Nanobody mutations against a Toprim domain-containing protein

The surface this nanobody covers consists mainly of two helical stretches and a neighbouring loop, where hydrophobic side chains lie among charged and polar ones. It belongs to the target, a Toprim domain-containing protein from Candidatus Woesearchaeota. Every structure and binding outcome here is computed, and none is measured.

Target sequence: MRKIQNIKMFYTQQELLELLNKIKEEDILIIVEGKKDKAALENFEIKNIKILNGKDIWNRCEEIAQNNEEVIILTDFDKKGKELYSKIAKNCEKLGIKVNKIYREQLQKHTKLSHIEGLKTYMENLE

Starting nanobody: QVQLQESGGGLVQAGGSLRLSCAASGNTSRIISMGWYRQAPGKEREFVAAIFGTTATKYADSVKGRFTISRDNAKNTVYLQMNSLKPEDTAVYYCASNFGDYWGQGTQVTVSS

Co-folded model of the target and the binder:
């Protein structure tokens, strides 16, 4: 008797575009690591973006808290990016900023993307 | 929390049709996509179909051309239209959101020859 496991489902190009369009429509502040990550998201008309590279995280989150009740954190999915995510999320939570995890989780689960800056090339190579 | 409720399962003859429904309630803002999985006796759960928004669809090869997933624009409800049913389609059909983040209880579909 052959068992068919639930196969990890990767997004098609159309599905990833729909996710990115939903991110755009939410217009929630997005925190990224650097200028190349910001530019990668701007290719998809996602514009509400702030760069936070690990320096002085608490003070930067305090500035964010003044005008934002919720953030999306899109740091890279490698070890360094996950560590930065945790630091930013912890500080945001202490300041009462809601960390919206759904989009990062979906990208992590359903794409092979490792670095946010590679989003356009990754998208172009999908079917 | 998201709650998913399936309906529309039953017994149908081979070659027949059946329409499944799945209604979502609770914290539905966390739902990016909705879809269907199935599990036959002694087999592992397998992907059947999913929909993002109202038009972006994905199907397992085994159901392509026979099953159609759709979504009600005004409701958090998705449908699976199953045509040209085969005995091999016999399974418990589960509604799921976001490719498995939340699951319904399942509805039995039995296709007799």
């Amino acid at each position: 008797m052959r068992k068919i496991q639930n196969i990890k489902m990767f997004y098609t190009q159309q599905e990833l575009l729909e996710l990115l369009n939903k991110i755009k429509e939410e217009d929630i502040l997005i925190i990224v690591e650097g200028k190349k990550d910001k530019a990668a998201l701007e290719n998809f008309e996602i514009k509400n973006i702030k760069i936070l590279n690990g320096k002085d995280i608490w003070n930067r989150c305090e500035e964010i808290a003044q005008n934002n009740e919720e953030v999306i954190i899109l740091t890279d999915f490698d070890k360094k990016g996950k560590e930065l995510y945790s630091k930013i999320a912890k500080n945001c939570e202490k300041l009462g900023i809601k960390v919206n995890k759904i989009y990062r989780e979906q990208l992590q689960k359903h794409t092979k993307l490792s670095h946010i800056e590679g989003l356009k090339t990754y998208m172009e190579n999908l079917e | 929390q998201v709650q998913l409720q399936e309906s529309g399962g039953g017994l149908v003859q081979a070659g027949g049709s059946l329409r499944l429904s799945c209604a979502a309630s609770g914290n539905t803002s966390r739902i990016i996509s909705m879809g269907w999985y199935r599990q036959a006796p002694g087999k592992e759960r397998e992907f059947v179909a999913a929909i993002f928004g109202t038009t972006a669809t994905k199907y397992a090869d085994s159901v392509k051309g026979r099953f159609t997933i759709s979504r009600d624009n005004a409701k958090n409800t998705v449908y699976l239209q199953m045509n040209s049913l085969k005995p091999e389609d016999t399974a418990v059909y589960y509604c799921a959101s976001n490719f498995g983040d939340y699951w319904g209880q399942g509805t039995q579909v039995t296709v007799s020859s």

Numbering runs sequentially along each chain and follows no antibody scheme. Each round makes one mutation in the reference, meaning the best binder so far, and compares the two. CDR1, CDR2 and CDR3 are the nanobody's binding loops.

1. Problem: The mutation is F to N at position 52, in CDR2, where the ring rests against target Y11, E15 and E18. Does it compromise recognition of the target? Solution: Yes, predicted recognition is severely compromised. The model cannot place the binder with confidence. A small polar amide probably cannot replace the ring's nonpolar surface. The starting design remains the reference.

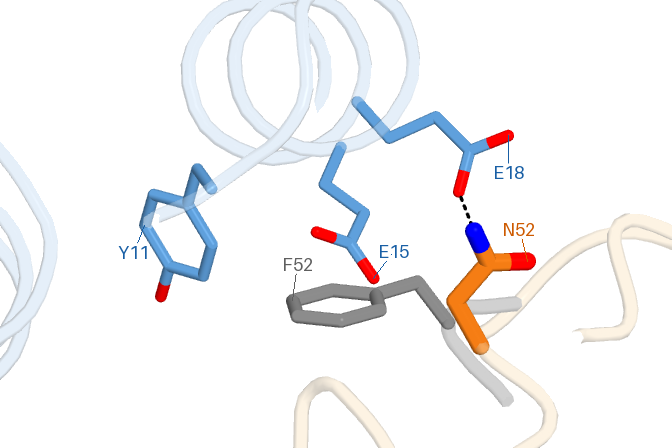
F to N at position 52 beside target Y11, E15 and E18, with the old side chain gray, the new one orange and target residues blue. These views use one predicted model apiece and draw its polar contacts as dashes; the text goes by what most predictions agree on, which may be fewer bonds.

2. Problem: The mutation is I to F at position 31, in CDR1, where isoleucine only grazes target K22. Does it leave binding better or worse than the reference? Solution: Far worse, by prediction. No reliable binding arrangement emerges, and the faint original contact does not explain why. The larger ring may disturb the loop that carries binder I32, which lies against target L19, K22, I102 and Y103. I31 stays.

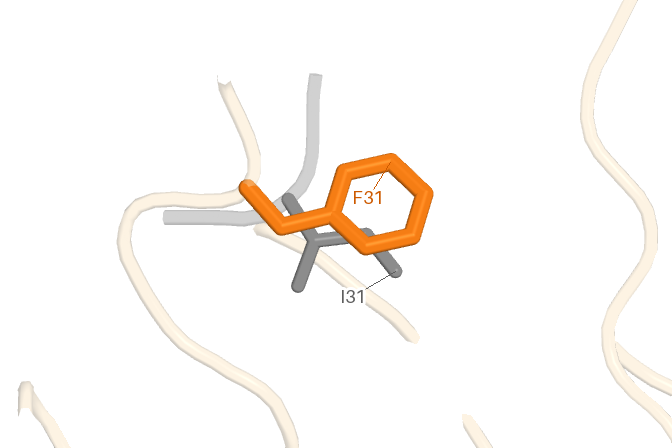
I to F at position 31, with no target residue near enough to draw.

3. Problem: The mutation is N to D at position 98, in CDR3, where asparagine leans on target Q106. Would it help or hurt the interaction? Solution: Hurt, the model predicts, and the binder's placement becomes uncertain. Aspartate keeps the shape but swaps a hydrogen-bond donor for a negative charge, which may be costly to bury here. N98 stays.

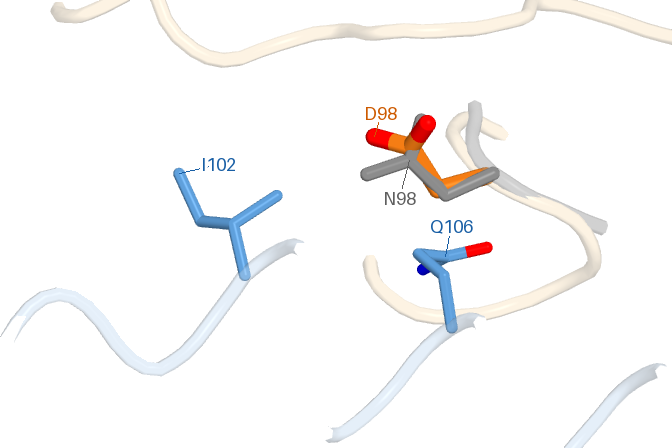
N to D at position 98, with target I102 and Q106.

4. Problem: The mutation is R to I at position 30, in CDR1, where arginine forms a salt bridge with target E105. Does it render the binder less effective? Solution: No, it is predicted to be about equally effective. Isoleucine sits against target I102 instead. Binder W103 gains contact with target I4, while binder I32 loses target Y103. The salt bridge seems dispensable, but with no clear gain the reference keeps R30.

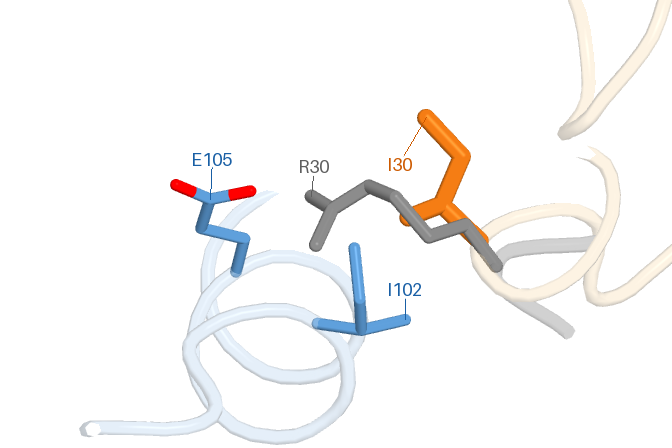
R to I at position 30, with target I102 and E105.

5. Problem: The mutation is F to Y at position 99, in CDR3, where the ring nestles among target M9, Y11 and H110. Is this variant worse at binding than the reference? Solution: No, it is predicted to be better. Tyrosine keeps all three contacts and adds packing and a hydrogen bond with target E15, while binder F52 now reaches target L19. The hydroxyl likely supplies a polar link without sacrificing the ring's fit. This variant becomes the reference.

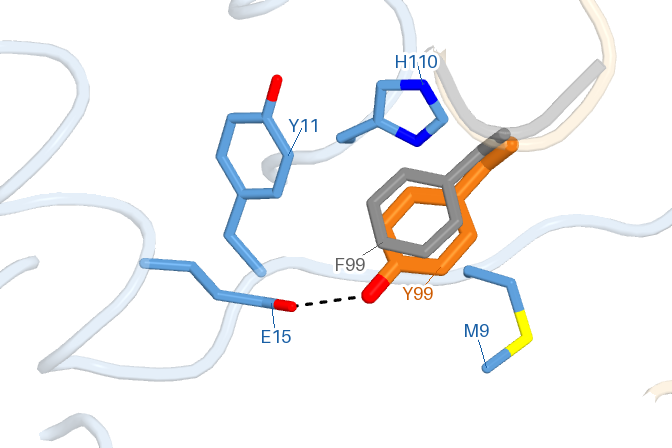
F to Y at position 99, with target M9, Y11, E15 and H110.

6. Problem: The mutation is Y to K at position 99, where tyrosine contacts target M9, Y11 and H110 and hydrogen-bonds to E15. Does it compromise recognition? Solution: Yes, modelled recognition is compromised. Lysine still touches the first three and forms a salt bridge with E15. However, binder K58 loses its own bridge to E15, and binder F47 loses target M9. The two lysines may compete for one acid, and a flexible chain probably fills the site less well than a ring. Y99 stays.

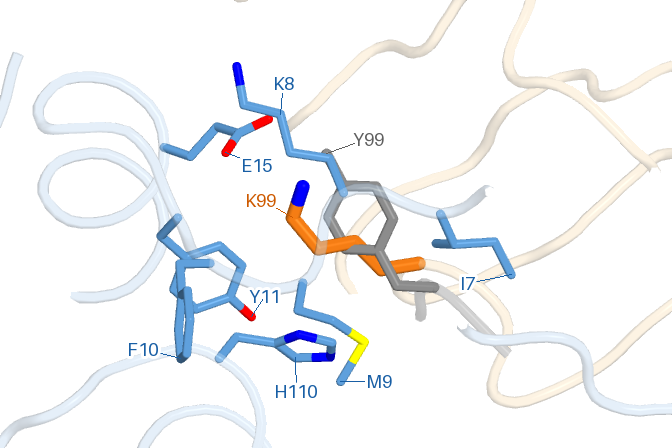
Y to K at position 99, with nearby target residues including M9, Y11, E15 and H110.

7. Problem: The mutation is Y to D at position 99, replacing the ring that spans target M9, Y11, E15 and H110. Does it leave binding better or worse? Solution: Much worse, as computed. The complex has no trustworthy predicted arrangement. Aspartate likely leaves the site underfilled while bringing a negative charge toward target E15. The reference is unchanged.

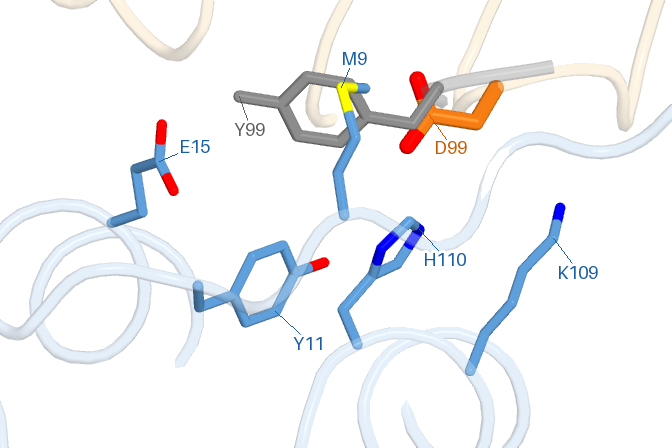
Y to D at position 99, with target M9, Y11, E15, K109 and H110.

8. Problem: The mutation is D to S at position 101, in CDR3, where aspartate hydrogen-bonds to target Q106 and forms a salt bridge with K109. Would it help or hurt? Solution: Hurt, and the predicted loss is large. Serine only brushes both partners. Binder N98 loses target Q106, binder F52 loses target L19, and binder R30 leaves target E105 and lies near the like-charged target K98. The carboxylate appears to anchor this side of the interface, so D101 stays.

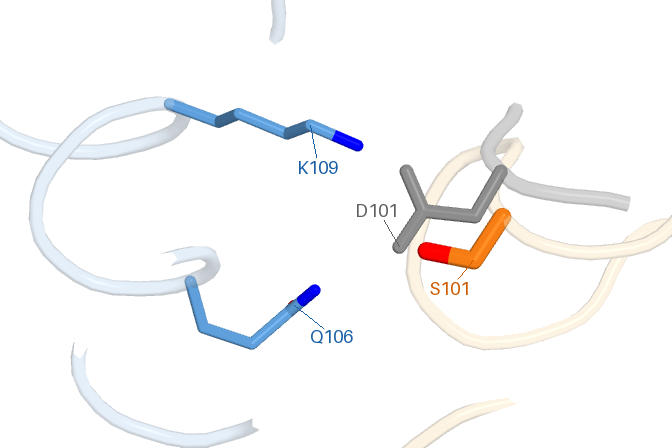
D to S at position 101, with target Q106 and K109.

9. Problem: The mutation is F to Y at position 52, where the ring now touches target Y11, E15, E18 and L19. Does it render the binder less effective? Solution: Yes, far less effective in the prediction. Tyrosine retains all four contacts and even hydrogen-bonds to target Y11, so the contacts do not explain the result. The hydroxyl may crowd the site or be costly to shield from water. F52 stays.

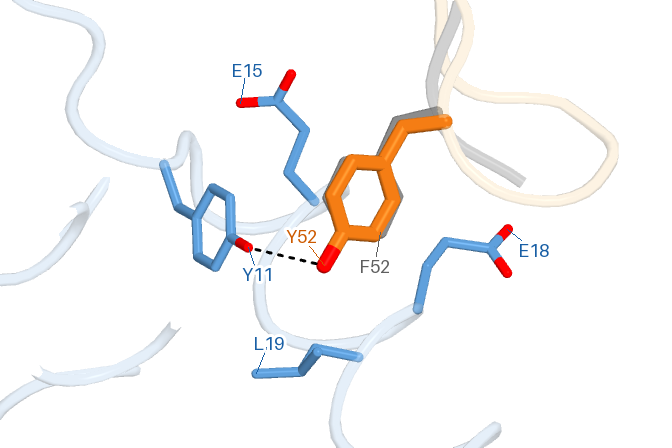
F to Y at position 52, with target Y11, E15, E18 and L19.

10. Problem: The mutation is Y to S at position 99, where tyrosine packs among target M9, Y11 and H110 and bonds to E15. Is this variant worse at binding? Solution: Yes, it is predicted to be much worse. The model settles on no dependable placement. Serine has a hydroxyl too, but probably lacks both the reach to E15 and the bulk to fill the site. Y99 stays.

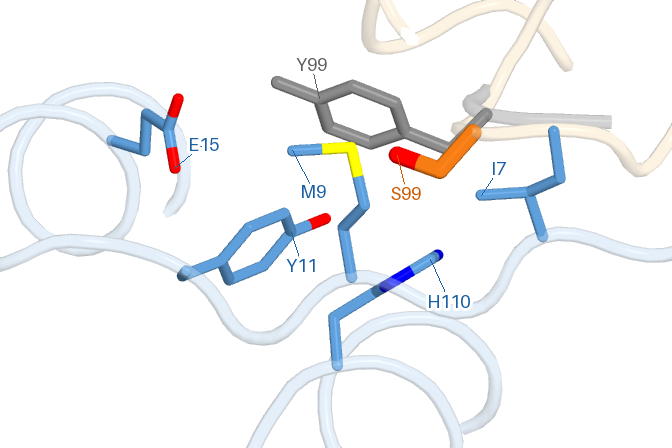
Y to S at position 99, with target I7, M9, Y11, E15 and H110.

11. Problem: The mutation is T to A at position 54, in CDR2, where threonine makes only glancing contact with target E18. Does it compromise recognition? Solution: No, predicted recognition is essentially unaffected. Alanine grazes E18 just as lightly, suggesting that threonine's hydroxyl and extra methyl contribute little. The reference keeps T54.

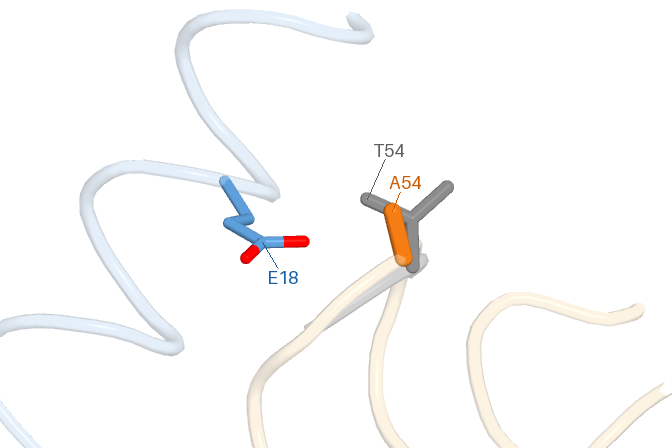
T to A at position 54, with target E18.

12. Problem: The mutation is R to K at position 30, where arginine now rests on target I102 as well as pairing with E105. Does it leave binding better or worse? Solution: Neither, as modelled binding looks about equal. Lysine keeps the charge but makes no salt bridge and scarcely meets I102. As in round 4, these contacts seem to matter little. R30 stays.

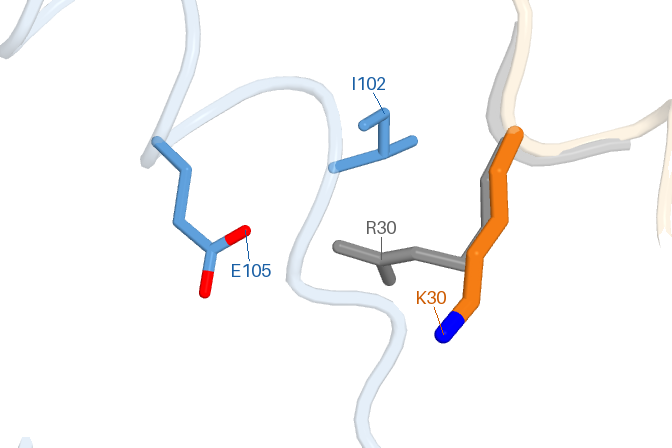
R to K at position 30, with target I102 and E105.

13. Problem: The mutation is Y to M at position 99, where tyrosine engages target M9, Y11, E15 and H110. Would it help or hurt? Solution: Hurt, according to the prediction. Methionine keeps M9, Y11 and H110 but misses E15. Binder F52 loses target E18 and L19, and binder R30 loses its salt bridge. A flexible hydrophobic chain seems only a partial substitute for the ring and its hydroxyl. Y99 stays.

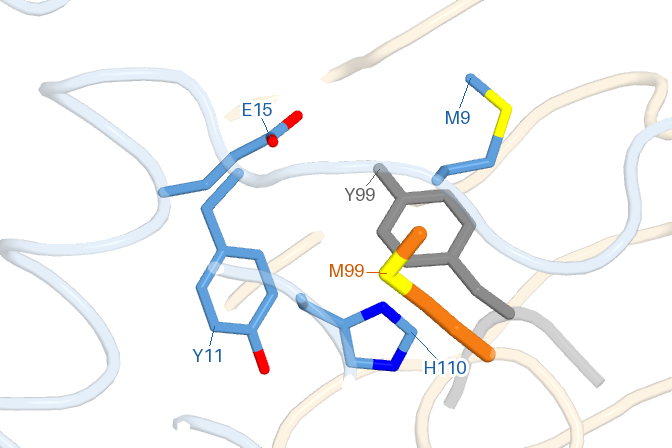
Y to M at position 99, with target M9, Y11, E15 and H110.

14. Problem: The mutation is Y to W at position 99, where a single ring lies among target M9, Y11, E15 and H110. Does it render the binder less effective? Solution: Yes, it is expected to be far less effective. Tryptophan touches only Y11 and E15, with no hydrogen bond. Binder I32 loses target K22, binder F52 loses target Y11, and binder K58 loses its salt bridge. The double ring is probably too large to seat properly. Y99 stays.

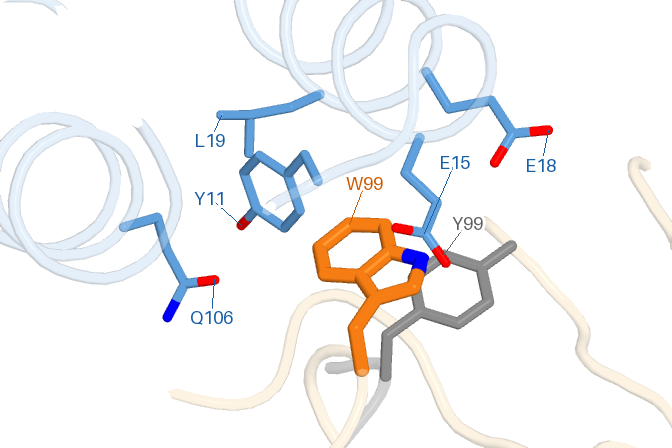
Y to W at position 99, with the old binder overlaid on the new pose and target Y11, E15, E18, L19 and Q106 drawn.

15. Problem: The mutation is K to R at position 58, in CDR2, where lysine lies against target M9 and forms a salt bridge with E15. Is this variant worse at binding? Solution: No, its computed binding is better. Arginine keeps both contacts and hydrogen-bonds to the backbone of target F10, a link that lysine makes in the starting design but lacks in the reference. The broad guanidinium group likely serves both polar partners more readily. This variant, carrying R58 and Y99, becomes the reference.

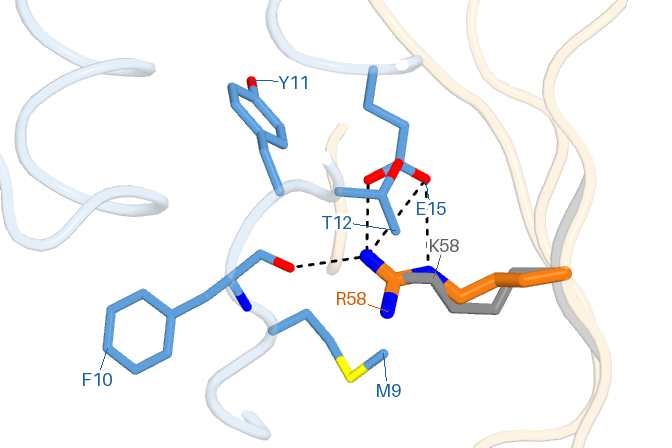
K to R at position 58, with target M9, F10, Y11, T12 and E15.

16. Problem: The mutation is R to E at position 58, where arginine engages target M9, the F10 backbone and E15. Does it compromise recognition? Solution: Yes, predicted recognition is badly compromised. The binder shifts, and the glutamate pairs with target K8 while sitting near the like-charged target E15. Binder Y99 trades target M9 and E15 for K8. Repulsion and the lost links probably outweigh the new salt bridge. R58 stays.

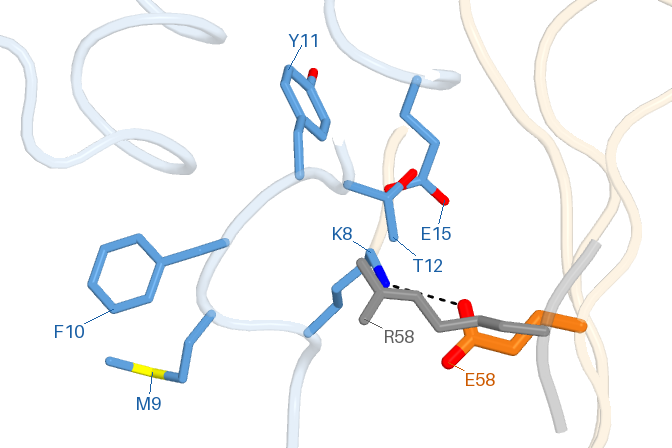
R to E at position 58, with target K8, M9, F10, Y11, T12 and E15.

17. Problem: The mutation is R to E at position 30, where arginine contacts target I102 and pairs with E105. Does it leave binding better or worse? Solution: Neither, with predicted binding about level. Glutamate makes no salt bridge and only skims I102. Tolerance of even a reversed charge suggests a peripheral position where side chains can turn toward water. The reference keeps R30.

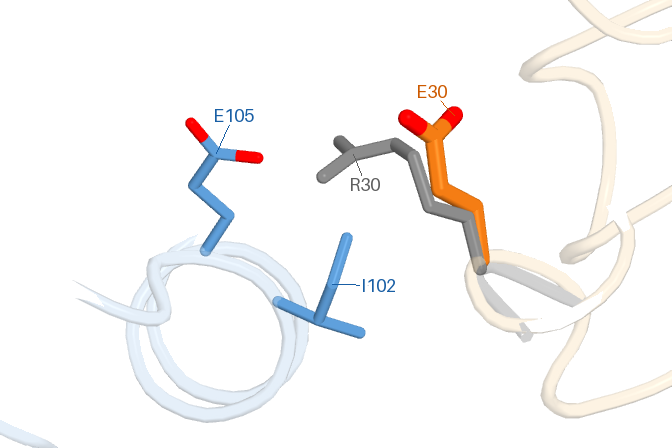
R to E at position 30, with target I102 and E105.

18. Problem: The mutation is N to S at position 98, where asparagine rests on target Q106 and its backbone now hydrogen-bonds to target H110. Would it help or hurt? Solution: Hurt, by a wide margin in the model. The backbone bond survives, but serine loses Q106, which binder I32 now touches. Together with round 3, this suggests that both the size and the neutral amide of asparagine matter. N98 stays.

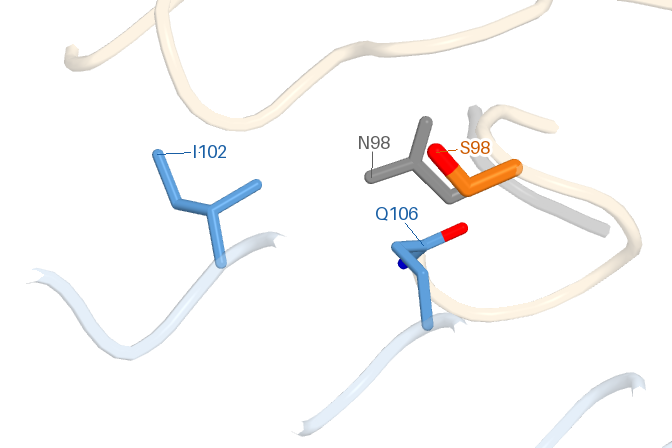
N to S at position 98, with target I102 and Q106.

19. Problem: The mutation is F to L at position 52, where the ring contacts target Y11, E15, E18 and L19. Does it render the binder less effective? Solution: No, it is predicted to be more effective. Leucine keeps Y11, E15 and E18 but gives up L19. Binder A56 gains target E15, and binder I32 gains target Q106. A smaller, still nonpolar side chain may let the binder settle closer, without the polar groups of asparagine or tyrosine. This variant becomes the reference.

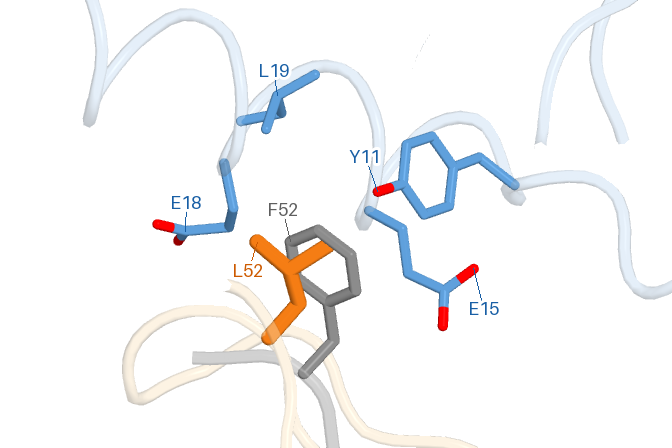
F to L at position 52, with target Y11, E15, E18 and L19.

The best design overall carries three mutations: F to Y at position 99, K to R at position 58 and F to L at position 52. It is predicted to bind far better than the starting nanobody, and its interface is modelled with confidence.

Final nanobody: QVQLQESGGGLVQAGGSLRLSCAASGNTSRIISMGWYRQAPGKEREFVAAILGTTATRYADSVKGRFTISRDNAKNTVYLQMNSLKPEDTAVYYCASNYGDYWGQGTQVTVSS

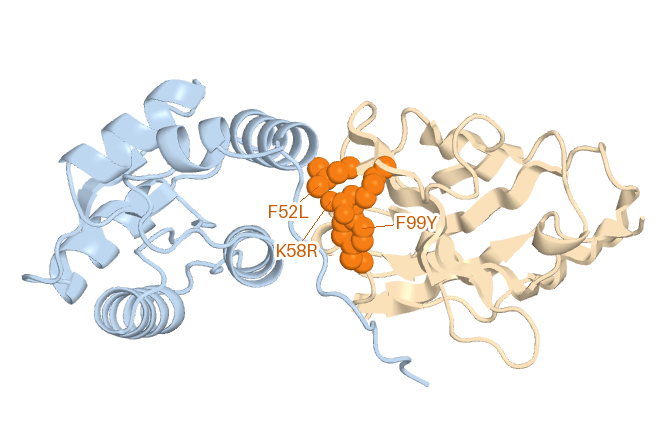
The whole final complex, with the target pale blue, the binder pale orange and the side chains that differ from the start as orange spheres.

The predictions favor a binder that surrounds target Y11 and E15 with three kinds of side chain. Position 99 suits tyrosine, which packs among target M9, Y11 and H110 and hydrogen-bonds to E15. Position 58 suits arginine, which links E15 and the target F10 backbone. Position 52 suits a moderately sized nonpolar residue, with leucine the best tried.

On the target's other helical stretch, the predictions favor binder N98 against target Q106 and binder D101 bridging target Q106 and K109. Binder I32 covers the hydrophobic patch of target L19, I102 and Y103, and binder T55 and A56 meet target Q14 and E18, though these three binder positions are untested. Position 30 tolerates every replacement tried, and position 54 tolerates alanine.

The predictions argue against acids at binder positions 58, 98 and 99, serine at 98 or 101, polar groups at 52 and phenylalanine at 31. At position 99, they also disfavor small, flexible or oversized side chains. An added hydrogen bond or salt bridge appears to help only when the surrounding fit is preserved.